User: What surface does this nanobody cover on its target, chloroplastic 30S ribosomal protein 3 from flowering plants?

Target: MLVLKFIWMEKNIGIALDQLVPGHGSIPLSPYYFWPRKDAWEELRAKLEEKEWISQKQMIILLNQATDIINLWQQGGGSLSA

Starting nanobody: DVQLVESGGGLVQAGGSLRLSCAASGFTVSSAIMYWGRQAPGKGREWVSGIFPGGDGTAYASSVKGRFTISRDNAKNTLYLQMNNLKPEDTALYYCAKLEIIEEDGVIYITNTYWGQGTQVTVSS

Structure prediction before any mutation:
Amino acid sequence: MLVLKFIWMEKNIGIALDQLVPGHGSIPLSPYYFWPRKDAWEELRAKLEEKEWISQKQMIILLNQATDIINLWQQGGGSLSA
Amino acid sequence: DVQLVESGGGLVQAGGSLRLSCAASGFTVSSAIMYWGRQAPGKGREWVSGIFPGGDGTAYASSVKGRFTISRDNAKNTLYLQMNNLKPEDTALYYCAKLEIIEEDGVIYITNTYWGQGTQVTVSS
Repeated sequence: MLVLKFIWMEKNIGIALDQLVPGHGSIPLSPYYFWPRKDAWEELRAKLEEKEWISQKQMIILLNQATDIINLWQQGGGSLSA
Repeated sequence: DVQLVESGGGLVQAGGSLRLSCAASGFTVSSAIMYWGRQAPGKGREWVSGIFPGGDGTAYASSVKGRFTISRDNAKNTLYLQMNNLKPEDTALYYCAKLEIIEEDGVIYITNTYWGQGTQVTVSS
């Protein structure tokens, strides 16, 4: 299962791709890309396109999640947990 | 099961107002990261507004700041989007969404995203 992970910082948000393997933990599929220091969204998109086994549907889902969390981070300042 | 059901869309003239509702079940809206998105025909999906758990913060896309207000009613387990001063470019299918996350050692994972079927908003000139 493909998942995004994030490092939530004051001036940057780090975004990386992992593969969760049931019973075996997670396998990193990318380095962290940092927004807005670089265009992390485009870097993630390019990494996803490199991996032929990732369907276009999965890629759209992951890129949409990245867009949503970047907007939430950039436009807001609240806590991610209750 | 997590379910999100949007309502309150319709046809409205430019300058008008609408309030969208998102009835949630399977989780408590006050403890979740939730947001509204929209998709116009022939255009990509656009993030509109988000709300953090605990009611501490809200966030808005620059295109809607000052016109739209996100809120929730914890007693009714419902998320709202109050839309004022509507413009033709606000025409879209509006949907609410819930992020499911976990945090481990300062790292945040998105484990799922849930969204409803959407409610249509059409703004005529």

Model: It covers a strand around target Phe6, a helix face from Asn64 to Gln75, and the tail around Leu80. Numbering is sequential along each chain, not by an antibody scheme. All structures and binding effects here are computed, not measured.

User: The first round changes binder Phe52 to Ser. This CDR2 ring rests against target Leu72, Gly76, Gly78 and Leu80. Would the swap improve predicted binding?

Model: No, it's a setback, with no reliable pose. Serine probably cannot fill the space between helix and tail.

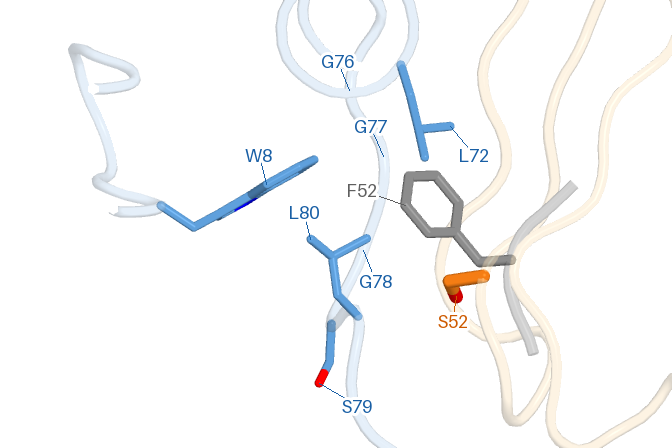
Phe52 to Ser, with the old side chain gray, the new one orange, and target residues including Leu72 and Leu80 blue. Only one of the repeated predictions is pictured each time, with dashes for its possible hydrogen bonds; the description keeps to bonds found in a majority of the models.

User: Binder Pro53 lies against target Leu80, Ser81 and Ala82. Tell me if Pro53 to Leu compromises binding.

Model: Yes, predicted binding suffers badly, and the pose is uncertain. Proline's compact, rigid ring may suit the tail.

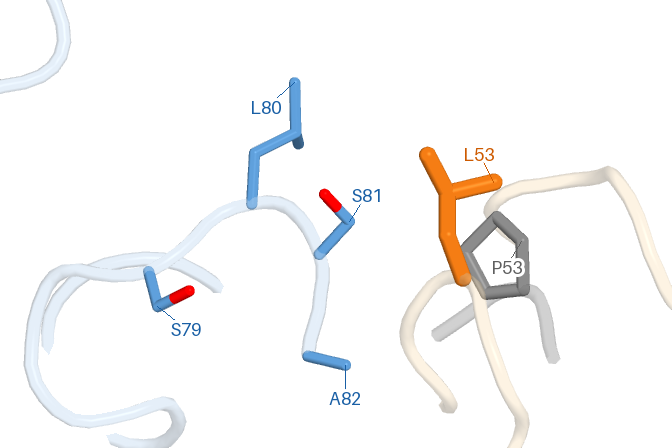
Pro53 to Leu, beside target Ser79 through Ala82.

User: In CDR3, Asn112 grazes target Gln65. Is binding lost with Asn112 to Ser?

Model: Yes, it's predicted to decline. Serine has no stable contact, and binder Thr113 loses its hydrogen bond to Gln65, though that need not be the cause.

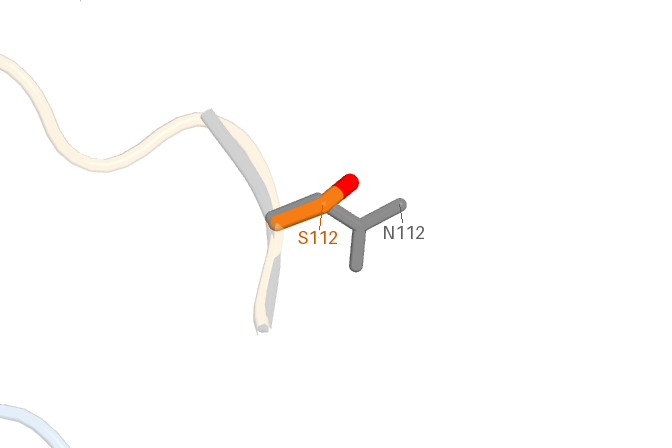
Asn112 to Ser, with no target residue near enough to draw.

User: Label Phe52 to Tyr, at the ring between the target's helix and tail, as gain, loss or neutral.

Model: Neutral, as modelled, so Phe stays. Tyrosine keeps the packing, reaches target Ser79 and hydrogen-bonds to the Leu72 backbone. The shared ring seems to be what matters.

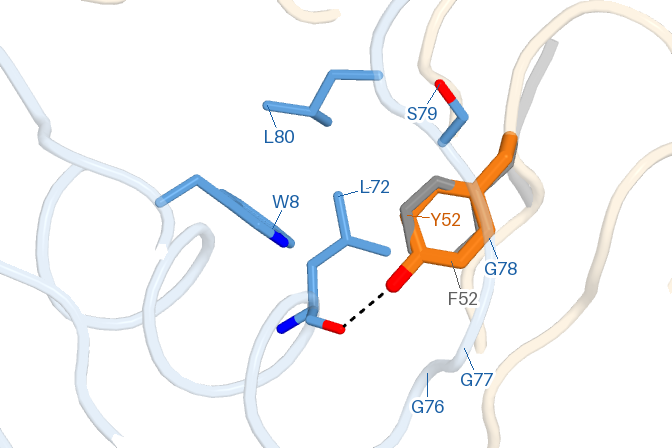
Phe52 to Tyr, among target Trp8, Leu72 and Gly76 through Leu80.

User: Take Ala59 to Ser, Gly106 to Tyr and Tyr109 to Leu together. Ala59 meets target Gln75, Gly106 brushes Phe6 and Ile7, and Tyr109 leans on Lys5. Would this variant improve on the start?

Model: No, it's a large predicted setback. No dependable pose emerges, and the blame cannot be assigned to one substitution.

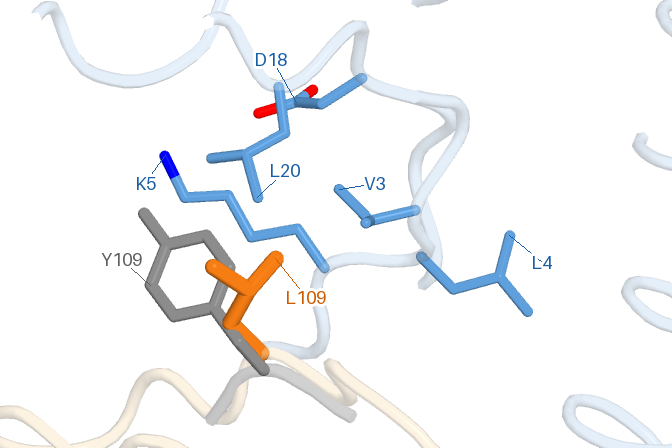
Tyr109 to Leu, near target Val3, Lys5 and Leu20.

User: Binder Thr111 just reaches target Met1. Tell me if Thr111 to Leu compromises binding.

Model: It doesn't; it strengthens predicted binding, making this the current lead. Leucine only grazes target Leu20. A nonpolar neighbor may suit it, but so faint a contact explains little.

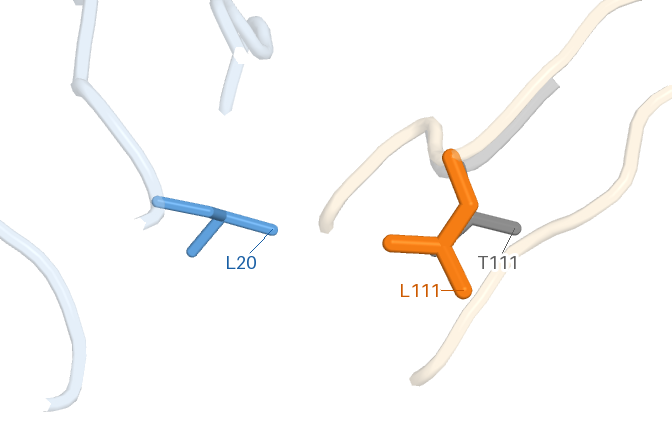
Thr111 to Leu, beside target Leu20.

User: Binder Ser31 brushes target Ala82, and Tyr109 meets Lys5. Ile110 pairs with the backbone of target Leu4 and contacts Phe6, Gln65 and Ile69. Is binding lost with Ser31 to Ile, Tyr109 to Gln and Ile110 to Arg?

Model: Yes, computed binding falls sharply, with no trustworthy pose. Arginine's charge may fit poorly in a largely nonpolar site, but its effect isn't isolated.

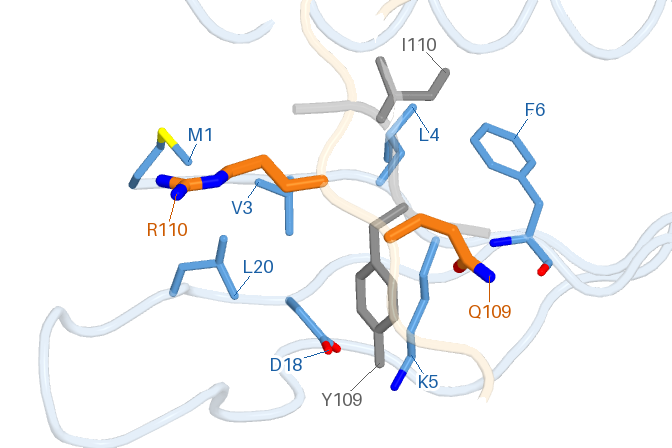
Ile110 to Arg and Tyr109 to Gln, laid onto the earlier pose near target Leu4, Lys5 and Phe6.

User: Label Asn112 to Gly, at that light contact with target Gln65, as gain, loss or neutral.

Model: A predicted loss. Glycine still grazes Gln65, so the contacts don't explain it.

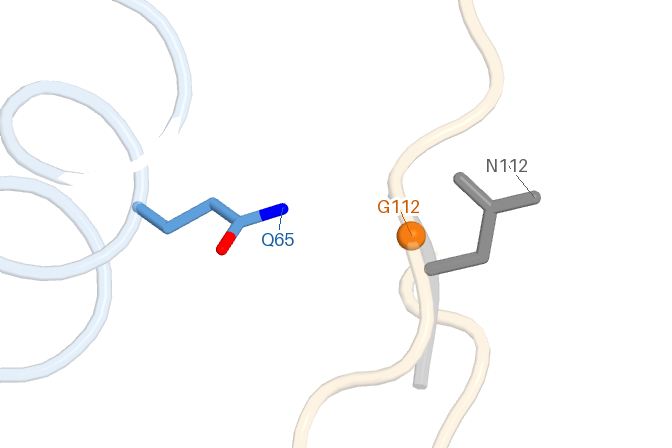
Asn112 to Gly, beside target Gln65.

User: Binder Glu103 skims target Ser81. Would Glu103 to Tyr improve the current lead?

Model: No, the prediction is a setback. Tyrosine finds no lasting contact, and the cause is unclear.

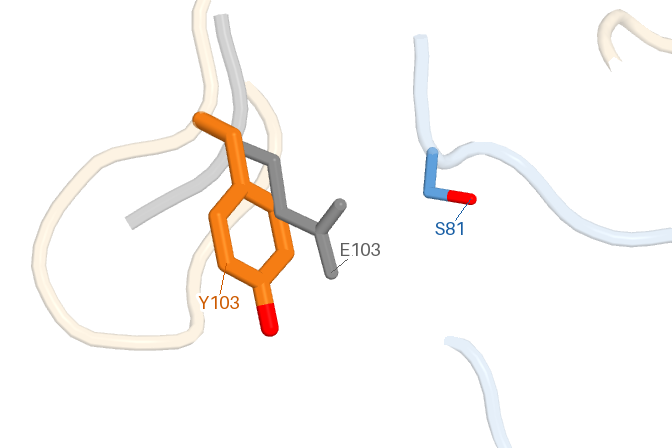
Glu103 to Tyr, near target Ser81.

User: This round combines Pro53 to Tyr, Asp56 to Asn and Ile108 to Trp. Pro53 lies along the target's tail, Asp56 brushes Ser79, and Ile108 pairs with the Phe6 backbone while touching Trp8 and Leu80. Tell me if they compromise binding.

Model: They don't; modelled binding strengthens, and all three enter the current lead. Tyr53 touches target Leu80 and hydrogen-bonds to its backbone, while Asn56 bonds to the Ser79 backbone. Trp108 keeps the strand pairing and lies against target Phe6 and Leu80. No single substitution can take the credit.

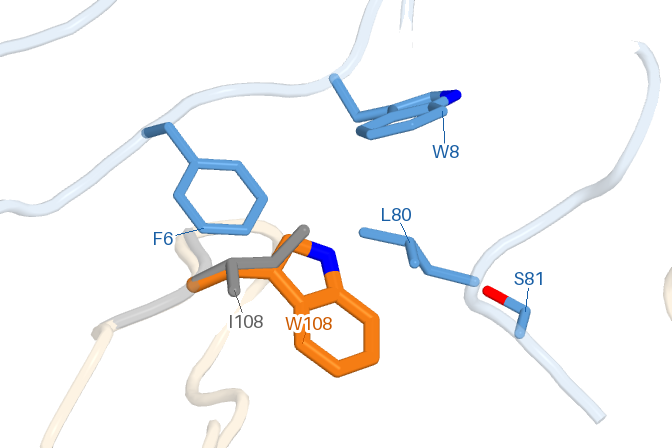
Ile108 to Trp, among target Phe6, Trp8, Leu80 and Ser81.

User: Binder Tyr53 now holds target Leu80. Is binding lost on reverting Tyr53 to Pro?

Model: No, there's a large predicted gain, and this becomes the current lead. Proline again spans target Leu80 to Ala82, while binder Ile33 picks up Leu80 and binder Phe52 picks up Gly78. Its fit apparently outweighs a hydrogen bond, so the previous gain likely comes from Asn56, Trp108 or both.

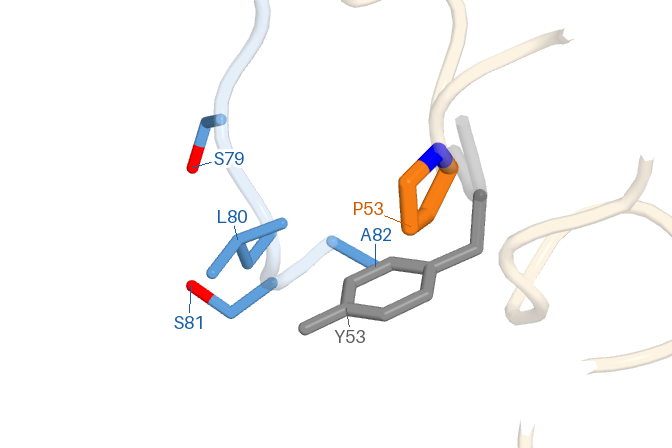
Tyr53 to Pro, beside target Ser79 through Ala82.

User: Binder Gly57 has no regular target partner. Is Gly57 to Asn a gain, a loss or neutral?

Model: Neutral in the prediction, so Gly stays. Asparagine reaches target Gly78, apparently to little effect.

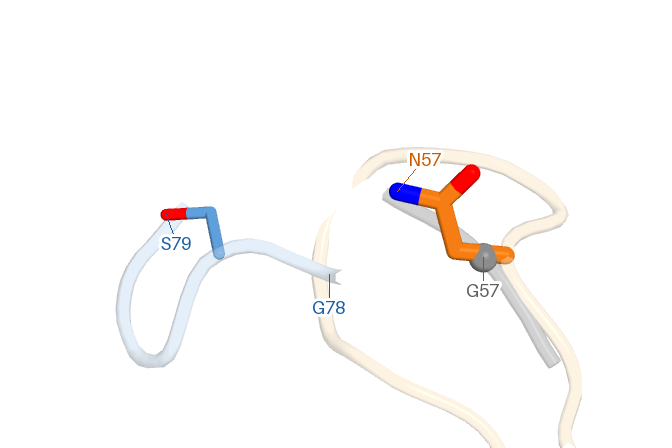
Gly57 to Asn, near target Gly78 and Ser79.

User: Binder Trp108 sits against target Phe6 and Leu80. Would Trp108 to Tyr be an improvement?

Model: No, it's computed to be a lateral change, and Trp stays. Tyrosine keeps both contacts and the backbone bond, suggesting either ring serves, although binder Tyr109 loses target Val3.

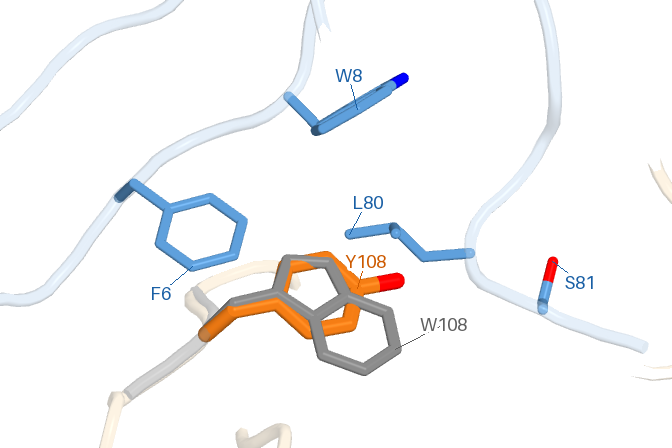
Trp108 to Tyr, among target Phe6, Trp8 and Leu80.

User: Binder Asn112 still grazes target Gln65. Tell me if Asn112 to Gly compromises binding in the current lead.

Model: No, predicted binding is intact this time, though Asn is kept. The light contact persists, and binder Thr113 loses its bond to Gln65. That bond looks dispensable here, and the substitution's effect seems to depend on the surrounding sequence.

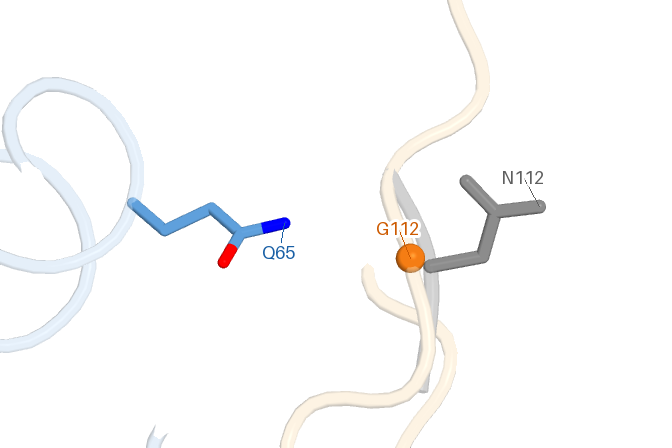
Asn112 to Gly, next to target Gln65.

User: Binder Phe52 now touches target Trp8 as well as Leu72, Gly76, Gly78 and Leu80. Is binding lost with Phe52 to Ala?

Model: Yes, it's expected to decline. Alanine only brushes target Leu72 and Ser79, and Leu72 trades binder Trp47 for Ala59. A methyl group is probably too small to replace the ring.

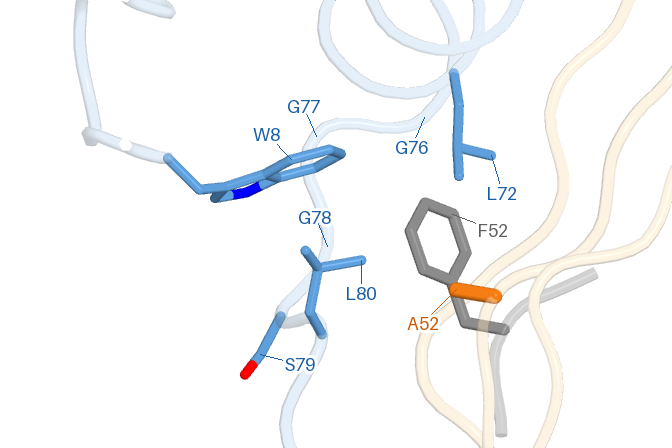
Phe52 to Ala, among target Trp8, Leu72 and Leu80.

User: Binder Asp105 makes no consistent target contact. How would you label Asp105 to Gly?

Model: Neutral for predicted binding, and it isn't adopted. Glycine has no partner either, which probably explains the tolerance.

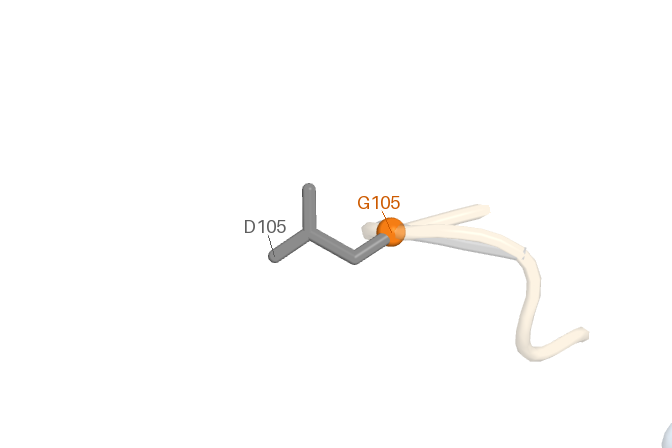
Asp105 to Gly, with no target residue near enough to draw.

User: Binder Gly106 skims target Phe6 and Ile7. Would Gly106 to Asp improve the current lead?

Model: No, it's modelled as a sideways move, so Gly stays. Aspartate skims the same residues, presumably from the interface's edge.

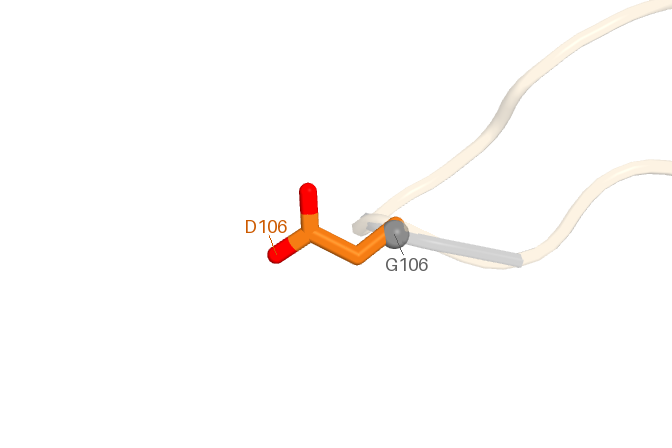
Gly106 to Asp, shown without target residues.

User: Consider Phe52 to Tyr, Asn56 to Asp and Trp108 to Thr. Phe52 bridges the target's strand, helix and tail, Asn56 touches Ser79 and bonds to the Ser81 backbone, and Trp108 covers Phe6 and Leu80. Tell me if binding is compromised.

Model: Yes, severely, by prediction. Tyr52 bonds to the backbone of target Leu72 but loses Leu80, Asp56 has no stable contact, and Thr108 keeps only its backbone bond. Binder Arg45 also loses its hydrogen bond to target Asn64. A looser hold on the tail may be responsible, though the individual effects aren't separated.

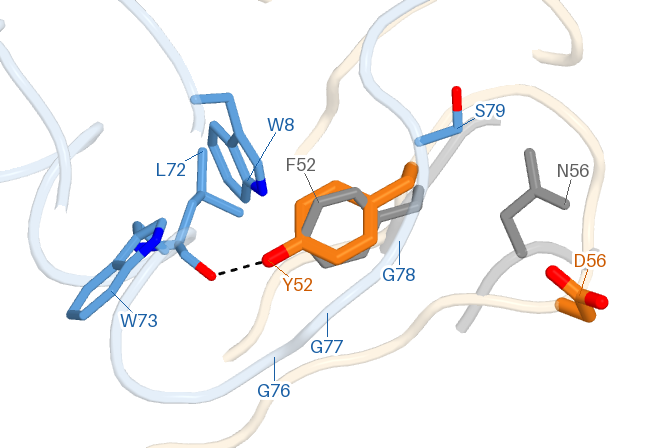
Phe52 to Tyr and Asn56 to Asp, near target Trp8, Leu72 and Ser79.

User: Which design comes out best, and what does this target want?

Model: The best carries Asp56 to Asn, Ile108 to Trp and Thr111 to Leu, and is predicted to bind far better than the start, with a confidently modelled interface.

Final nanobody: DVQLVESGGGLVQAGGSLRLSCAASGFTVSSAIMYWGRQAPGKGREWVSGIFPGGNGTAYASSVKGRFTISRDNAKNTLYLQMNNLKPEDTALYYCAKLEIIEEDGVWYILNTYWGQGTQVTVSS

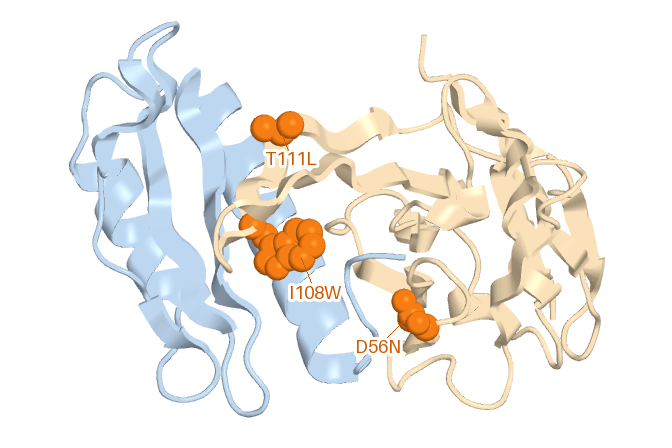
The final complex, with the target pale blue, the binder pale orange and the changed side chains as orange spheres.

Along the target's tail, the predictions favor an aromatic ring at binder position 52 and proline at 53. They favor Asn56 together with a large aromatic at 108, either Trp or Tyr, and also leucine at 111.

Binder residues 108 and 110 pair with the backbone of target Phe6 and Leu4. On the helix, binder Tyr35 and Arg45 offer target Asp68 a hydrogen bond and a salt bridge, while binder Trp47 covers Leu72, although no round tests those three.

The predictions argue against small side chains at 52, bulky replacements for Pro53, tyrosine at 103, and combinations that strip packing from target Leu80. Replacing Asn112 brings no benefit, and both combinations that replace Tyr109 fare badly. Overall, they favor close nonpolar packing around target Phe6, Leu72 and Leu80 over simply adding hydrogen bonds.